A nanobody against ribosomal protein bS20

Target, small ribosomal subunit protein bS20 from Cyanothece sp.: MANIKSAIKRVEITERNRLHNKSYKSAVKTLTKKYFDAVAAYSASPSNDALQAAQTSLSAAFSKIDKAVKRGVIHRNNGARKKARLARALNRHLANAAS

Starting nanobody (VHH): QVQLQESGGGLVQPGGSLRLSCAASGFTVRNAFMRWYRQAPGEEREFVAFIINGTGITNYADSVKGRFTISRDNGKNTLYLQMNSLKPEDTAVYFCVANRPGYPTSWGQGTQVTVSS

Structure prediction before any mutation:
Amino acid sequence: MANIKSAIKRVEITERNRLHNKSYKSAVKTLTKKYFDAVAAYSASPSNDALQAAQTSLSAAFSKIDKAVKRGVIHRNNGARKKARLARALNRHLANAAS
Amino acid sequence: QVQLQESGGGLVQPGGSLRLSCAASGFTVRNAFMRWYRQAPGEEREFVAFIINGTGITNYADSVKGRFTISRDNGKNTLYLQMNSLKPEDTAVYFCVANRPGYPTSWGQGTQVTVSS
């Protein structure tokens, strides 16, 4: 009786954790795409408003990656690699700033 | 009125360190996209580092990564660039730059950094 209840509880926790992890990974993917789209829009039509949109999207993606790392959904080395890729994309478009 | 005033430049030997400061007035550095650029004689201005508004995410040009650190002190409304392990190639005028939504890009007057024996 107690062993069966414990086994059922473990299955329920495992499935909840699997769905939770998938939601975090999906959100990271979505925010990353929005960020790269914002960087592309800035590159095509530079303006301070477009730059602000890219910064906002970068902050949102970093926040979700950091939360995913804190929750154990993404390993910290993988999180660091993802963040480096994001920051590098914006950096590329800042190399020779227009006056 | 927005003003950016750089200081802390000077002559330093290779391998040395300097800390540049950029005192801002007329806006809050935490609320702006803050950057350092540099310009060597006869060259175009080159990106060095940025720190974004709010959260303070930073990034660096590959040529300075691991040697330079951008930071800010919101209490003093000041942006910093800590430059370590300086090389002759780092010789340039260094500019503080601020971007805010709805405003033109703001540039400081620059501070000279010279790395020479």

The site lay mainly on two helical stretches of the target. One ran from Asn48 to Phe62, mixing polar side chains with Leu51 and Leu58. The other included Ala87, Leu90, Asn91 and Leu94 and led into the C-terminal tail. The nanobody met this surface with its three binding loops (CDR1, CDR2 and CDR3) and with framework residues such as Tyr37 and Phe47.

All structures and outcomes described here were computed, and none rests on a binding measurement. Each candidate was made from the running best, initially the starting nanobody, and compared with it. Numbering is sequential along each chain rather than by an antibody scheme. Below, target residues are marked as such, and all others belong to the nanobody.

1. Ile52→Thr and Asn53→Ser, both in CDR2, were computed to be favorable, and this candidate became the running best. Thr52 lay against target Gln55, as isoleucine had. Ser53 gave up asparagine's hydrogen bond to target Gln52, but kept the backbone bond to target Gln55 and added a side-chain bond to it. Elsewhere, Phe33 reached target Leu90 and the Gly102 backbone bonded to target Asp49. Small hydroxyl side chains may suit the glutamine's polar surroundings, though the two swaps could not be credited separately.

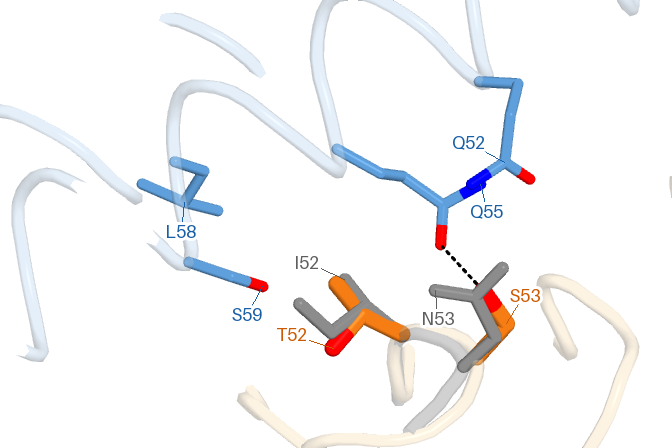
Ile52→Thr and Asn53→Ser beside target Gln52, Gln55, Leu58 and Ser59, with old side chains in gray, new ones in orange and target residues in blue. Each close-up shows one of several predicted models, with close polar atoms joined by dashes; some don't hold up in repeat predictions, and the text doesn't count them.

2. With Thr52→Met in CDR2 and Pro104→Gly in CDR3, predicted affinity decreased sharply. Thr52 had rested on target Gln55, while Pro104 only grazed target Asn48. The candidate could not be placed reliably on the target, so its new contacts were unknown. Methionine may have been too long for the space, or glycine may have loosened a loop that proline had stiffened.

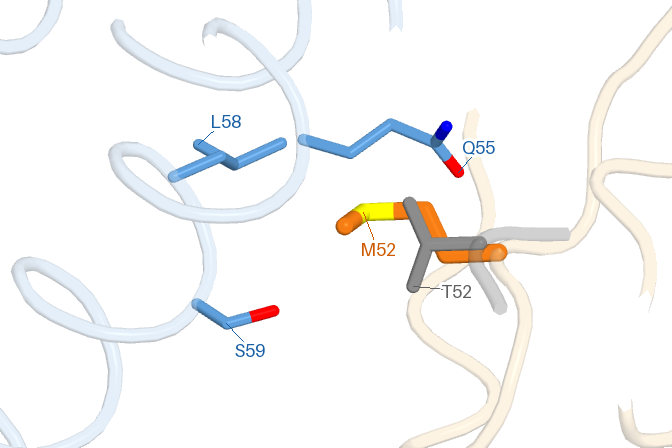
Thr52→Met near target Gln55, Leu58 and Ser59.

3. Pro101→Met and Gly102→Leu, neighbors in CDR3, came out far behind in the prediction. Pro101 had lain against target Gln52, and the Gly102 backbone had bonded to target Asp49. No dependable complex emerged. Two large nonpolar groups were plausibly a poor match for this polar patch, and leucine cannot readily adopt every backbone shape open to glycine.

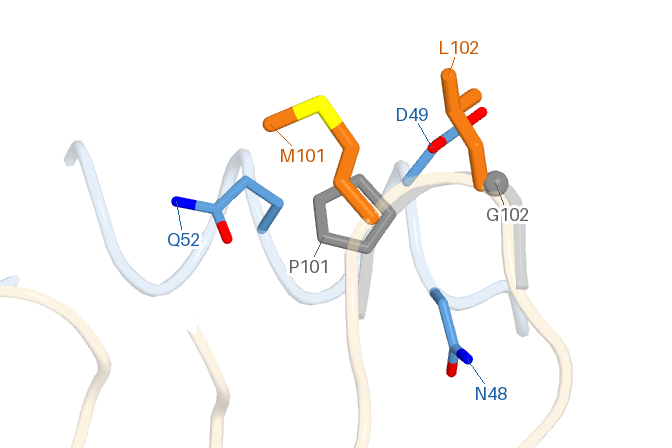
Pro101→Met and Gly102→Leu overlaid on the earlier pose, with target Asn48, Asp49 and Gln52.

4. The CDR2 pair Phe50→Leu and Thr55→Pro was far inferior by the score. Phe50 had covered target Leu90 and Leu94, and Thr55 had hydrogen-bonded to target Ser59. The binding arrangement became uncertain. Leucine offers less nonpolar surface than an aromatic ring, while proline lacks a hydroxyl and constrains the backbone, so either swap could have been responsible.

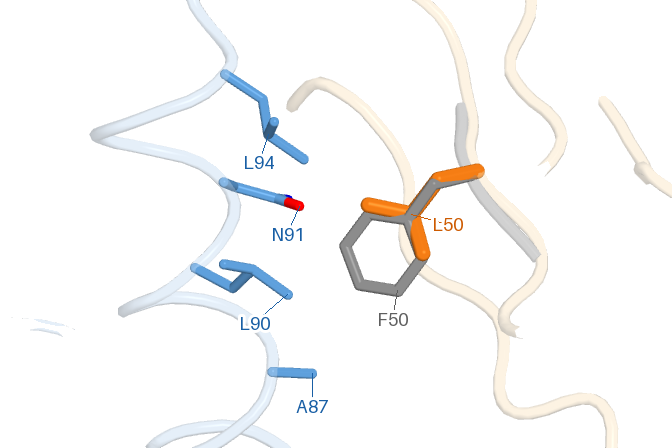
Phe50→Leu overlaid on the earlier pose, with target Ala87, Leu90, Asn91 and Leu94.

5. Phe50→Leu with Thr55→Met, again in CDR2, was computed to be strongly unfavorable. Here too no trustworthy complex was found, so proline's rigidity was not needed for such a loss. Both candidates had removed the ring from the target's leucines and the hydroxyl from target Ser59, leaving those two explanations entangled.

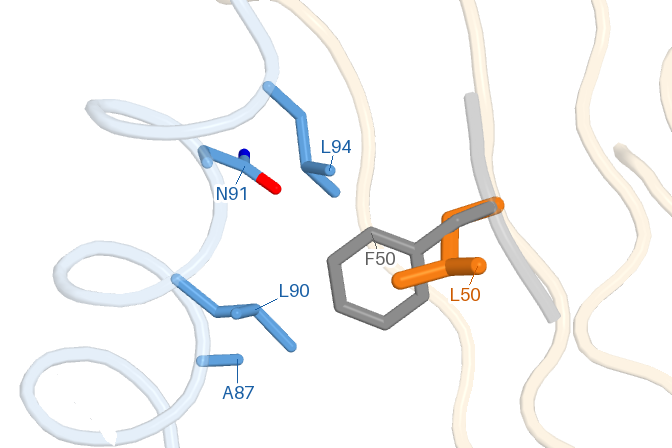
Phe50→Leu superimposed on the earlier pose, near target Leu90, Asn91 and Leu94.

6. Predicted affinity increased with Thr55→Asn in CDR2 and Thr105→Asn in CDR3, and both were carried forward. Asn55 preserved the hydrogen bond and packing with target Ser59. Where Thr105 had only brushed target Asn48, Asn105 lay against target Ser99 and bonded to its backbone. Phe50 also reached target Leu58, and Asn99 gained bonds to target Gln52, although Phe33 left target Leu90 and the Arg100 backbone lost a bond to target Asn48. An amide can both donate and accept hydrogen bonds, and the new hold on the target's tail may have contributed.

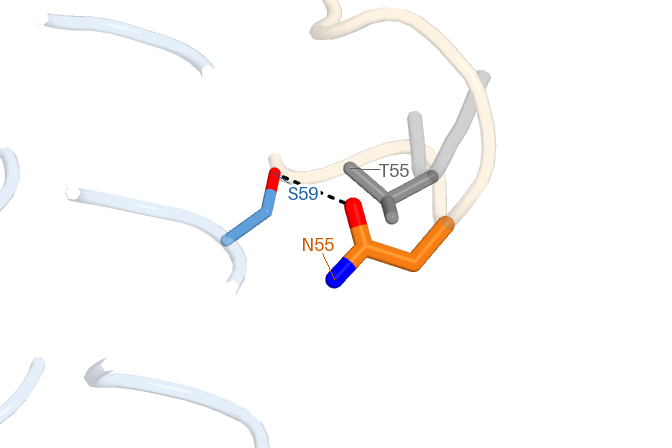
Thr55→Asn beside target Ser59.

7. Phe50→Arg in CDR2 and Pro101→Gln in CDR3 left the candidate far behind in the prediction. Phe50 had been in contact with target Leu58, Leu90 and Leu94, and Pro101 with target Gln52. The modelling settled on no credible placement. Burying a charge among leucines is generally costly, which made arginine a likely culprit, although glutamine's part was not isolated.

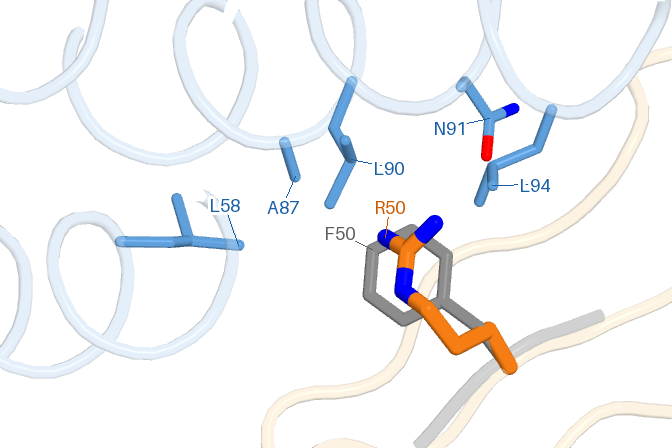
Phe50→Arg overlaid on the earlier pose, with target Leu58, Leu90 and Leu94.

8. Two CDR2 swaps, Phe50→Ile and Ser53→Thr, lowered predicted affinity greatly. Each kept the chemical class of the original, yet the complex could no longer be modelled with confidence. Branched isoleucine may not have filled the flat ring's space among the target's leucines. Threonine's extra methyl group might also have disturbed the bonds that Ser53 had made to target Gln55.

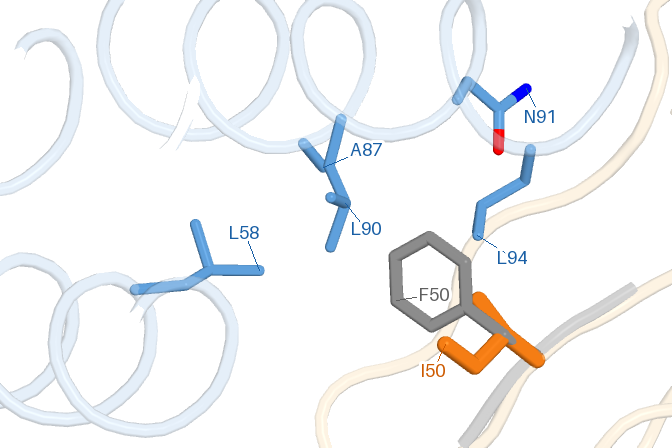
Phe50→Ile overlaid on the earlier pose, near target Leu58, Leu90 and Leu94.

9. Phe50→Arg in CDR2 combined with Asn99→Glu in CDR3 was computed to be highly unfavorable. Asn99 had bonded to target Asn48 and Gln52 and touched target Leu51. No reliable structure showed what replaced these contacts. Arginine again brought charge to a nonpolar patch, and glutamate may have been repelled by target Asp49 nearby.

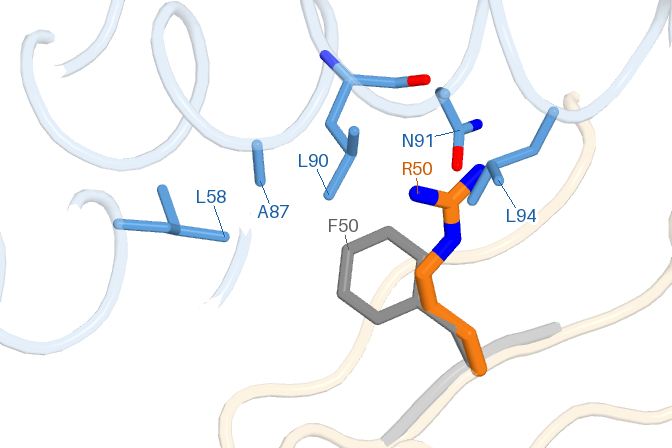
Phe50→Arg superimposed on the earlier pose, with target Leu58, Ala87, Leu90, Asn91 and Leu94.

10. Asn99→Arg and Asn105→Leu, both in CDR3, were much inferior by the score. The candidate's position on the target was left in doubt. Arginine may have been too large for asparagine's place beside target Asn48, Leu51 and Gln52. Leucine is close to asparagine in size, but its side chain could not have renewed the bond to the backbone of target Ser99.

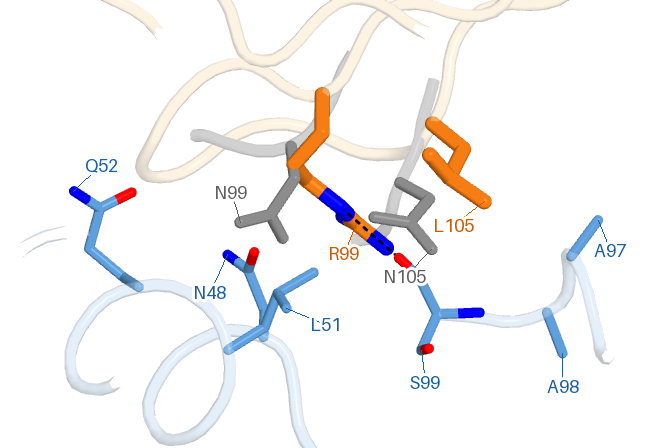
Asn99→Arg and Asn105→Leu near target Asn48, Leu51, Gln52 and Ser99.

11. After Arg35→Lys in CDR1 and Tyr103→Arg in CDR3, predicted affinity decreased steeply. Arg35 had leaned on target Leu94, and Tyr103 had bonded to target Asn48 through its backbone. No convincing complex remained. Lysine keeps the charge but lacks arginine's flat guanidinium group, which may have mattered for packing. The old contacts suggested no clear role for the tyrosine ring.

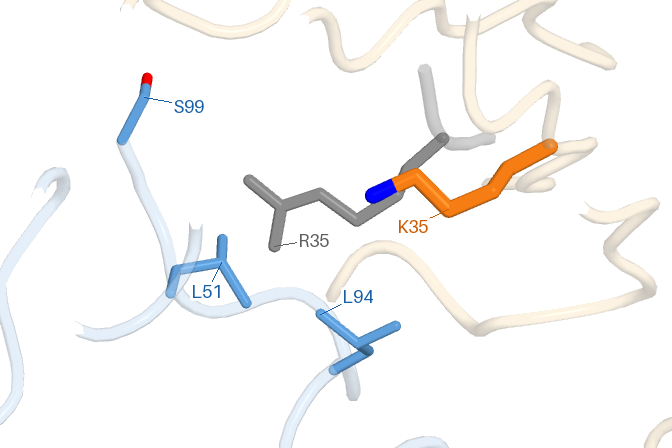
Arg35→Lys near target Leu51, Leu94 and Ser99.

12. Phe50→Met and Thr52→His in CDR2 came out a long way behind in the prediction. Neither new residue could be located with confidence against the target. Methionine is nonpolar but flexible, and may have been a poor substitute for a rigid ring over target Leu58, Leu90 and Leu94. Histidine may have crowded target Gln55, where threonine had fitted.

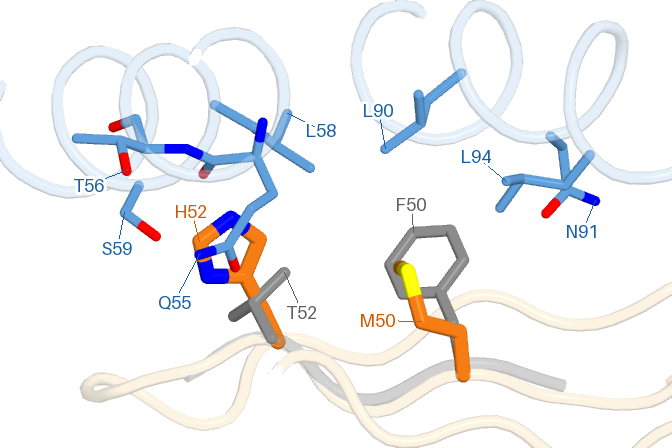
Phe50→Met and Thr52→His overlaid on the earlier pose, with target Gln55, Leu58, Leu90 and Leu94.

13. The CDR3 swaps Asn99→Ser and Pro101→Lys were superior by the score, giving a new running best. The nanobody's Ser99 lost asparagine's bonds to target Asn48 and Gln52 and made only glancing contact with target Asn48 and Leu51. Lys101 kept proline's contact with target Gln52 and extended to target Asp49. Phe33 regained target Leu90, while Phe50 slipped from target Leu58 and Asn55 stopped packing against target Ser59. A positive charge near the aspartate may have helped, but neither swap was tested alone. The lost hydrogen bonds were evidently dispensable in this combination.

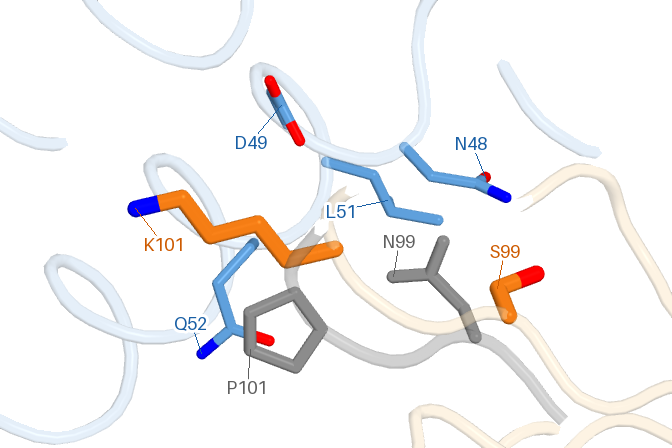
Asn99→Ser and Pro101→Lys beside target Asn48, Asp49, Leu51 and Gln52.

14. Ile57→Leu and Asn59→Asp in CDR2 left predicted affinity essentially unchanged, and neither was kept. Leu57 met target Leu58, Ser59 and Phe62, just as isoleucine had. Asp59 retained the contact with target Ala87 and the hydrogen bond to target Asn91, but no longer packed against the latter, which Phe50 now touched. Similar side chains making similar contacts probably explained the tie.

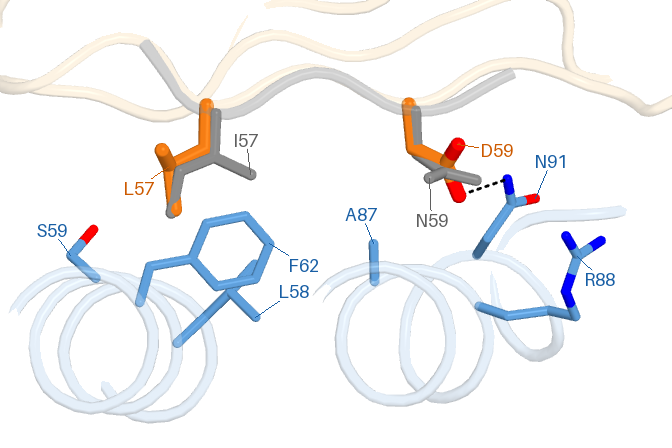
Ile57→Leu and Asn59→Asp with target Leu58, Ser59, Phe62, Ala87, Arg88 and Asn91.

15. Arg35→Lys in CDR1 with Asn105→Phe in CDR3 was computed to be markedly unfavorable. Lys35 only skimmed target Leu51 and Leu94, whereas arginine had packed against the latter. Phe105 lay on target Asn48 and Leu51, giving up the bonds that Asn105 had by then made to target Asn48 and the backbone of target Ser99. Phe33 also lost target Leu94, and Lys101 lost target Asp49. The new ring apparently did not compensate for the missing polar bonds and looser packing.

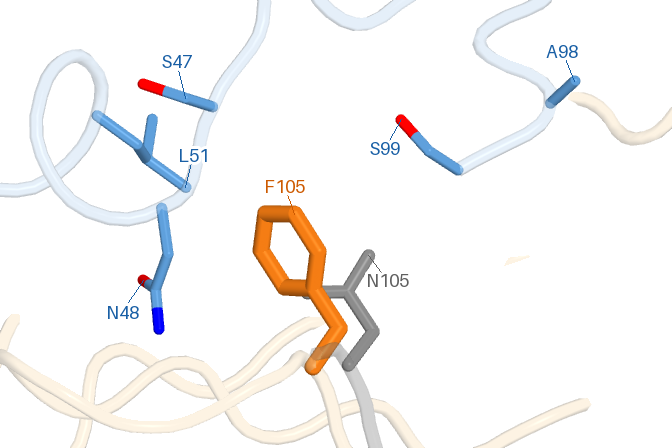
Asn105→Phe near target Asn48, Leu51, Ala98 and Ser99.

16. Thr52→Arg and Asn55→Leu in CDR2 brought a large decrease in predicted affinity. No well-defined complex was obtained. Like methionine and histidine before it, arginine may have been too bulky beside target Gln55. Leucine also removed the amide that had bonded to target Ser59.

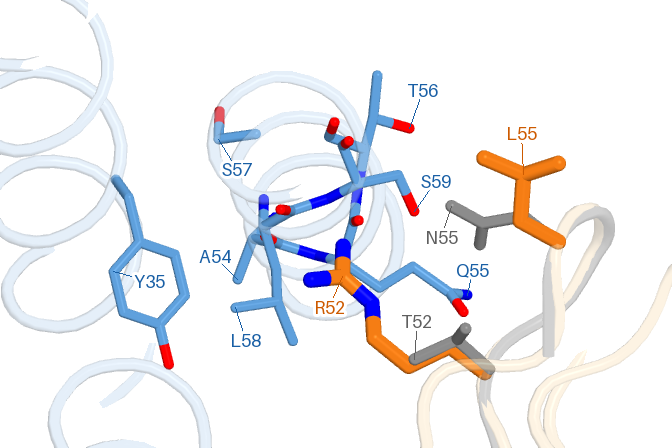
Thr52→Arg and Asn55→Leu overlaid on the earlier pose, with target Gln55, Leu58 and Ser59.

17. Phe33→Gly in CDR1 and Gly102→Ser in CDR3 proved far inferior by the score. Phe33 had bridged both helical stretches, touching target Leu51, Gln55, Leu90 and Leu94. The candidate had no dependable placement, plausibly because removing that ring left a large hollow. Serine might also have altered the backbone that had bonded to target Asp49.

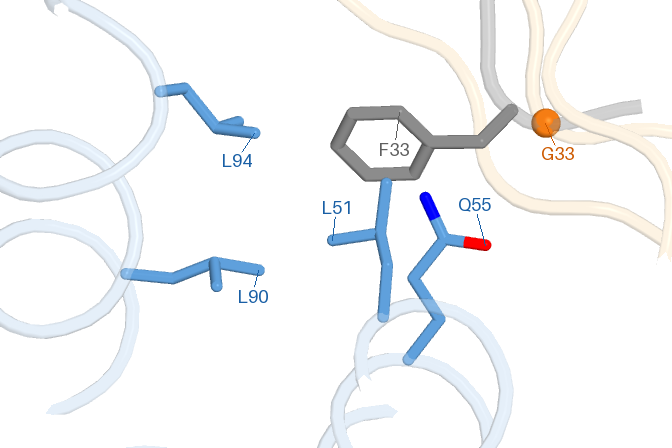
Phe33→Gly with target Leu51, Gln55, Leu90 and Leu94.

18. Asn55→Trp and Asn59→Leu in CDR2 finished far behind in the prediction. Asn55 had bonded to target Ser59, and Asn59 had bonded to target Asn91 while touching target Ala87. How the candidate would sit remained unresolved. Replacing both small amides with hydrophobic groups probably sacrificed these bonds, and tryptophan added considerable bulk.

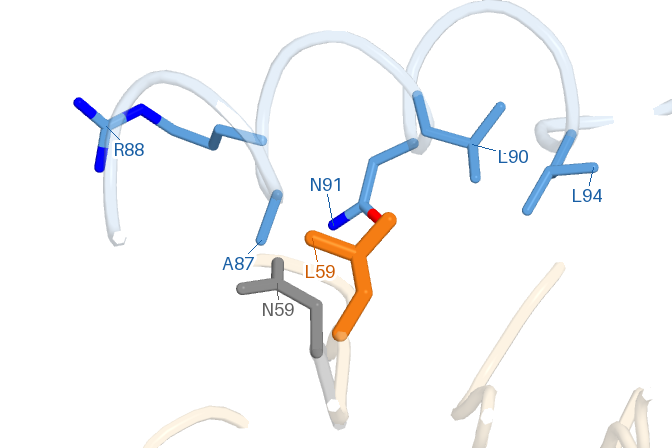
Asn59→Leu overlaid on the earlier pose, with target Ala87, Arg88 and Asn91.

The overall best was candidate 13, carrying Ile52→Thr, Asn53→Ser, Thr55→Asn, Asn99→Ser, Pro101→Lys and Thr105→Asn. It came out far ahead of the starting nanobody in the prediction, and its interface was modelled with moderate confidence.

Final sequence: QVQLQESGGGLVQPGGSLRLSCAASGFTVRNAFMRWYRQAPGEEREFVAFITSGNGITNYADSVKGRFTISRDNGKNTLYLQMNSLKPEDTAVYFCVASRKGYPNSWGQGTQVTVSS

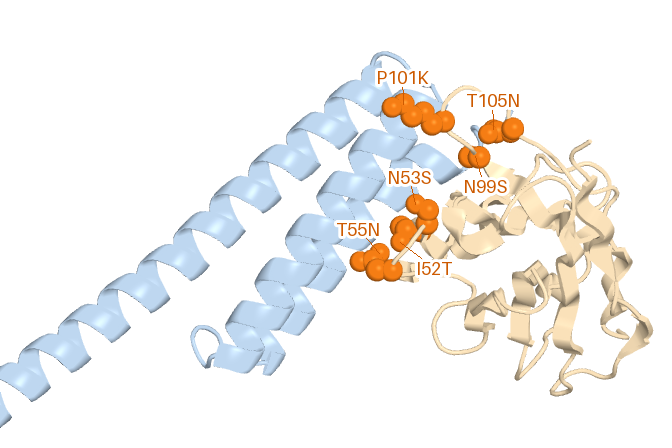
The whole final complex, with the target in pale blue, the nanobody in pale orange and side chains that differ from the start as orange spheres.

The predictions favored a nonpolar center with a polar rim, although paired swaps left each residue's share uncertain. At the center, the aromatic rings of Phe33 and Phe50 covered target Leu90 and Leu94, with Arg35, Tyr37 and Phe47 also engaging target Leu94. Either isoleucine or leucine suited position 57, against target Leu58 and Phe62.

At the rim, the predictions favored compact hydrogen-bonding residues: Thr52 and Ser53 beside target Gln55, Asn55 at target Ser59, asparagine or aspartate at position 59 for target Asn91, and Asn105 between target Asn48 and the tail. Near target Asp49, they favored Lys101 together with a small residue at position 99, and Gly102 left in place.

The changes to avoid, each seen only alongside another swap, were loss of either central ring, lysine at position 35, long or bulky side chains at 52, large charged ones at 99, replacement of Gly102, and hydrophobic residues at 55, 59 or 105.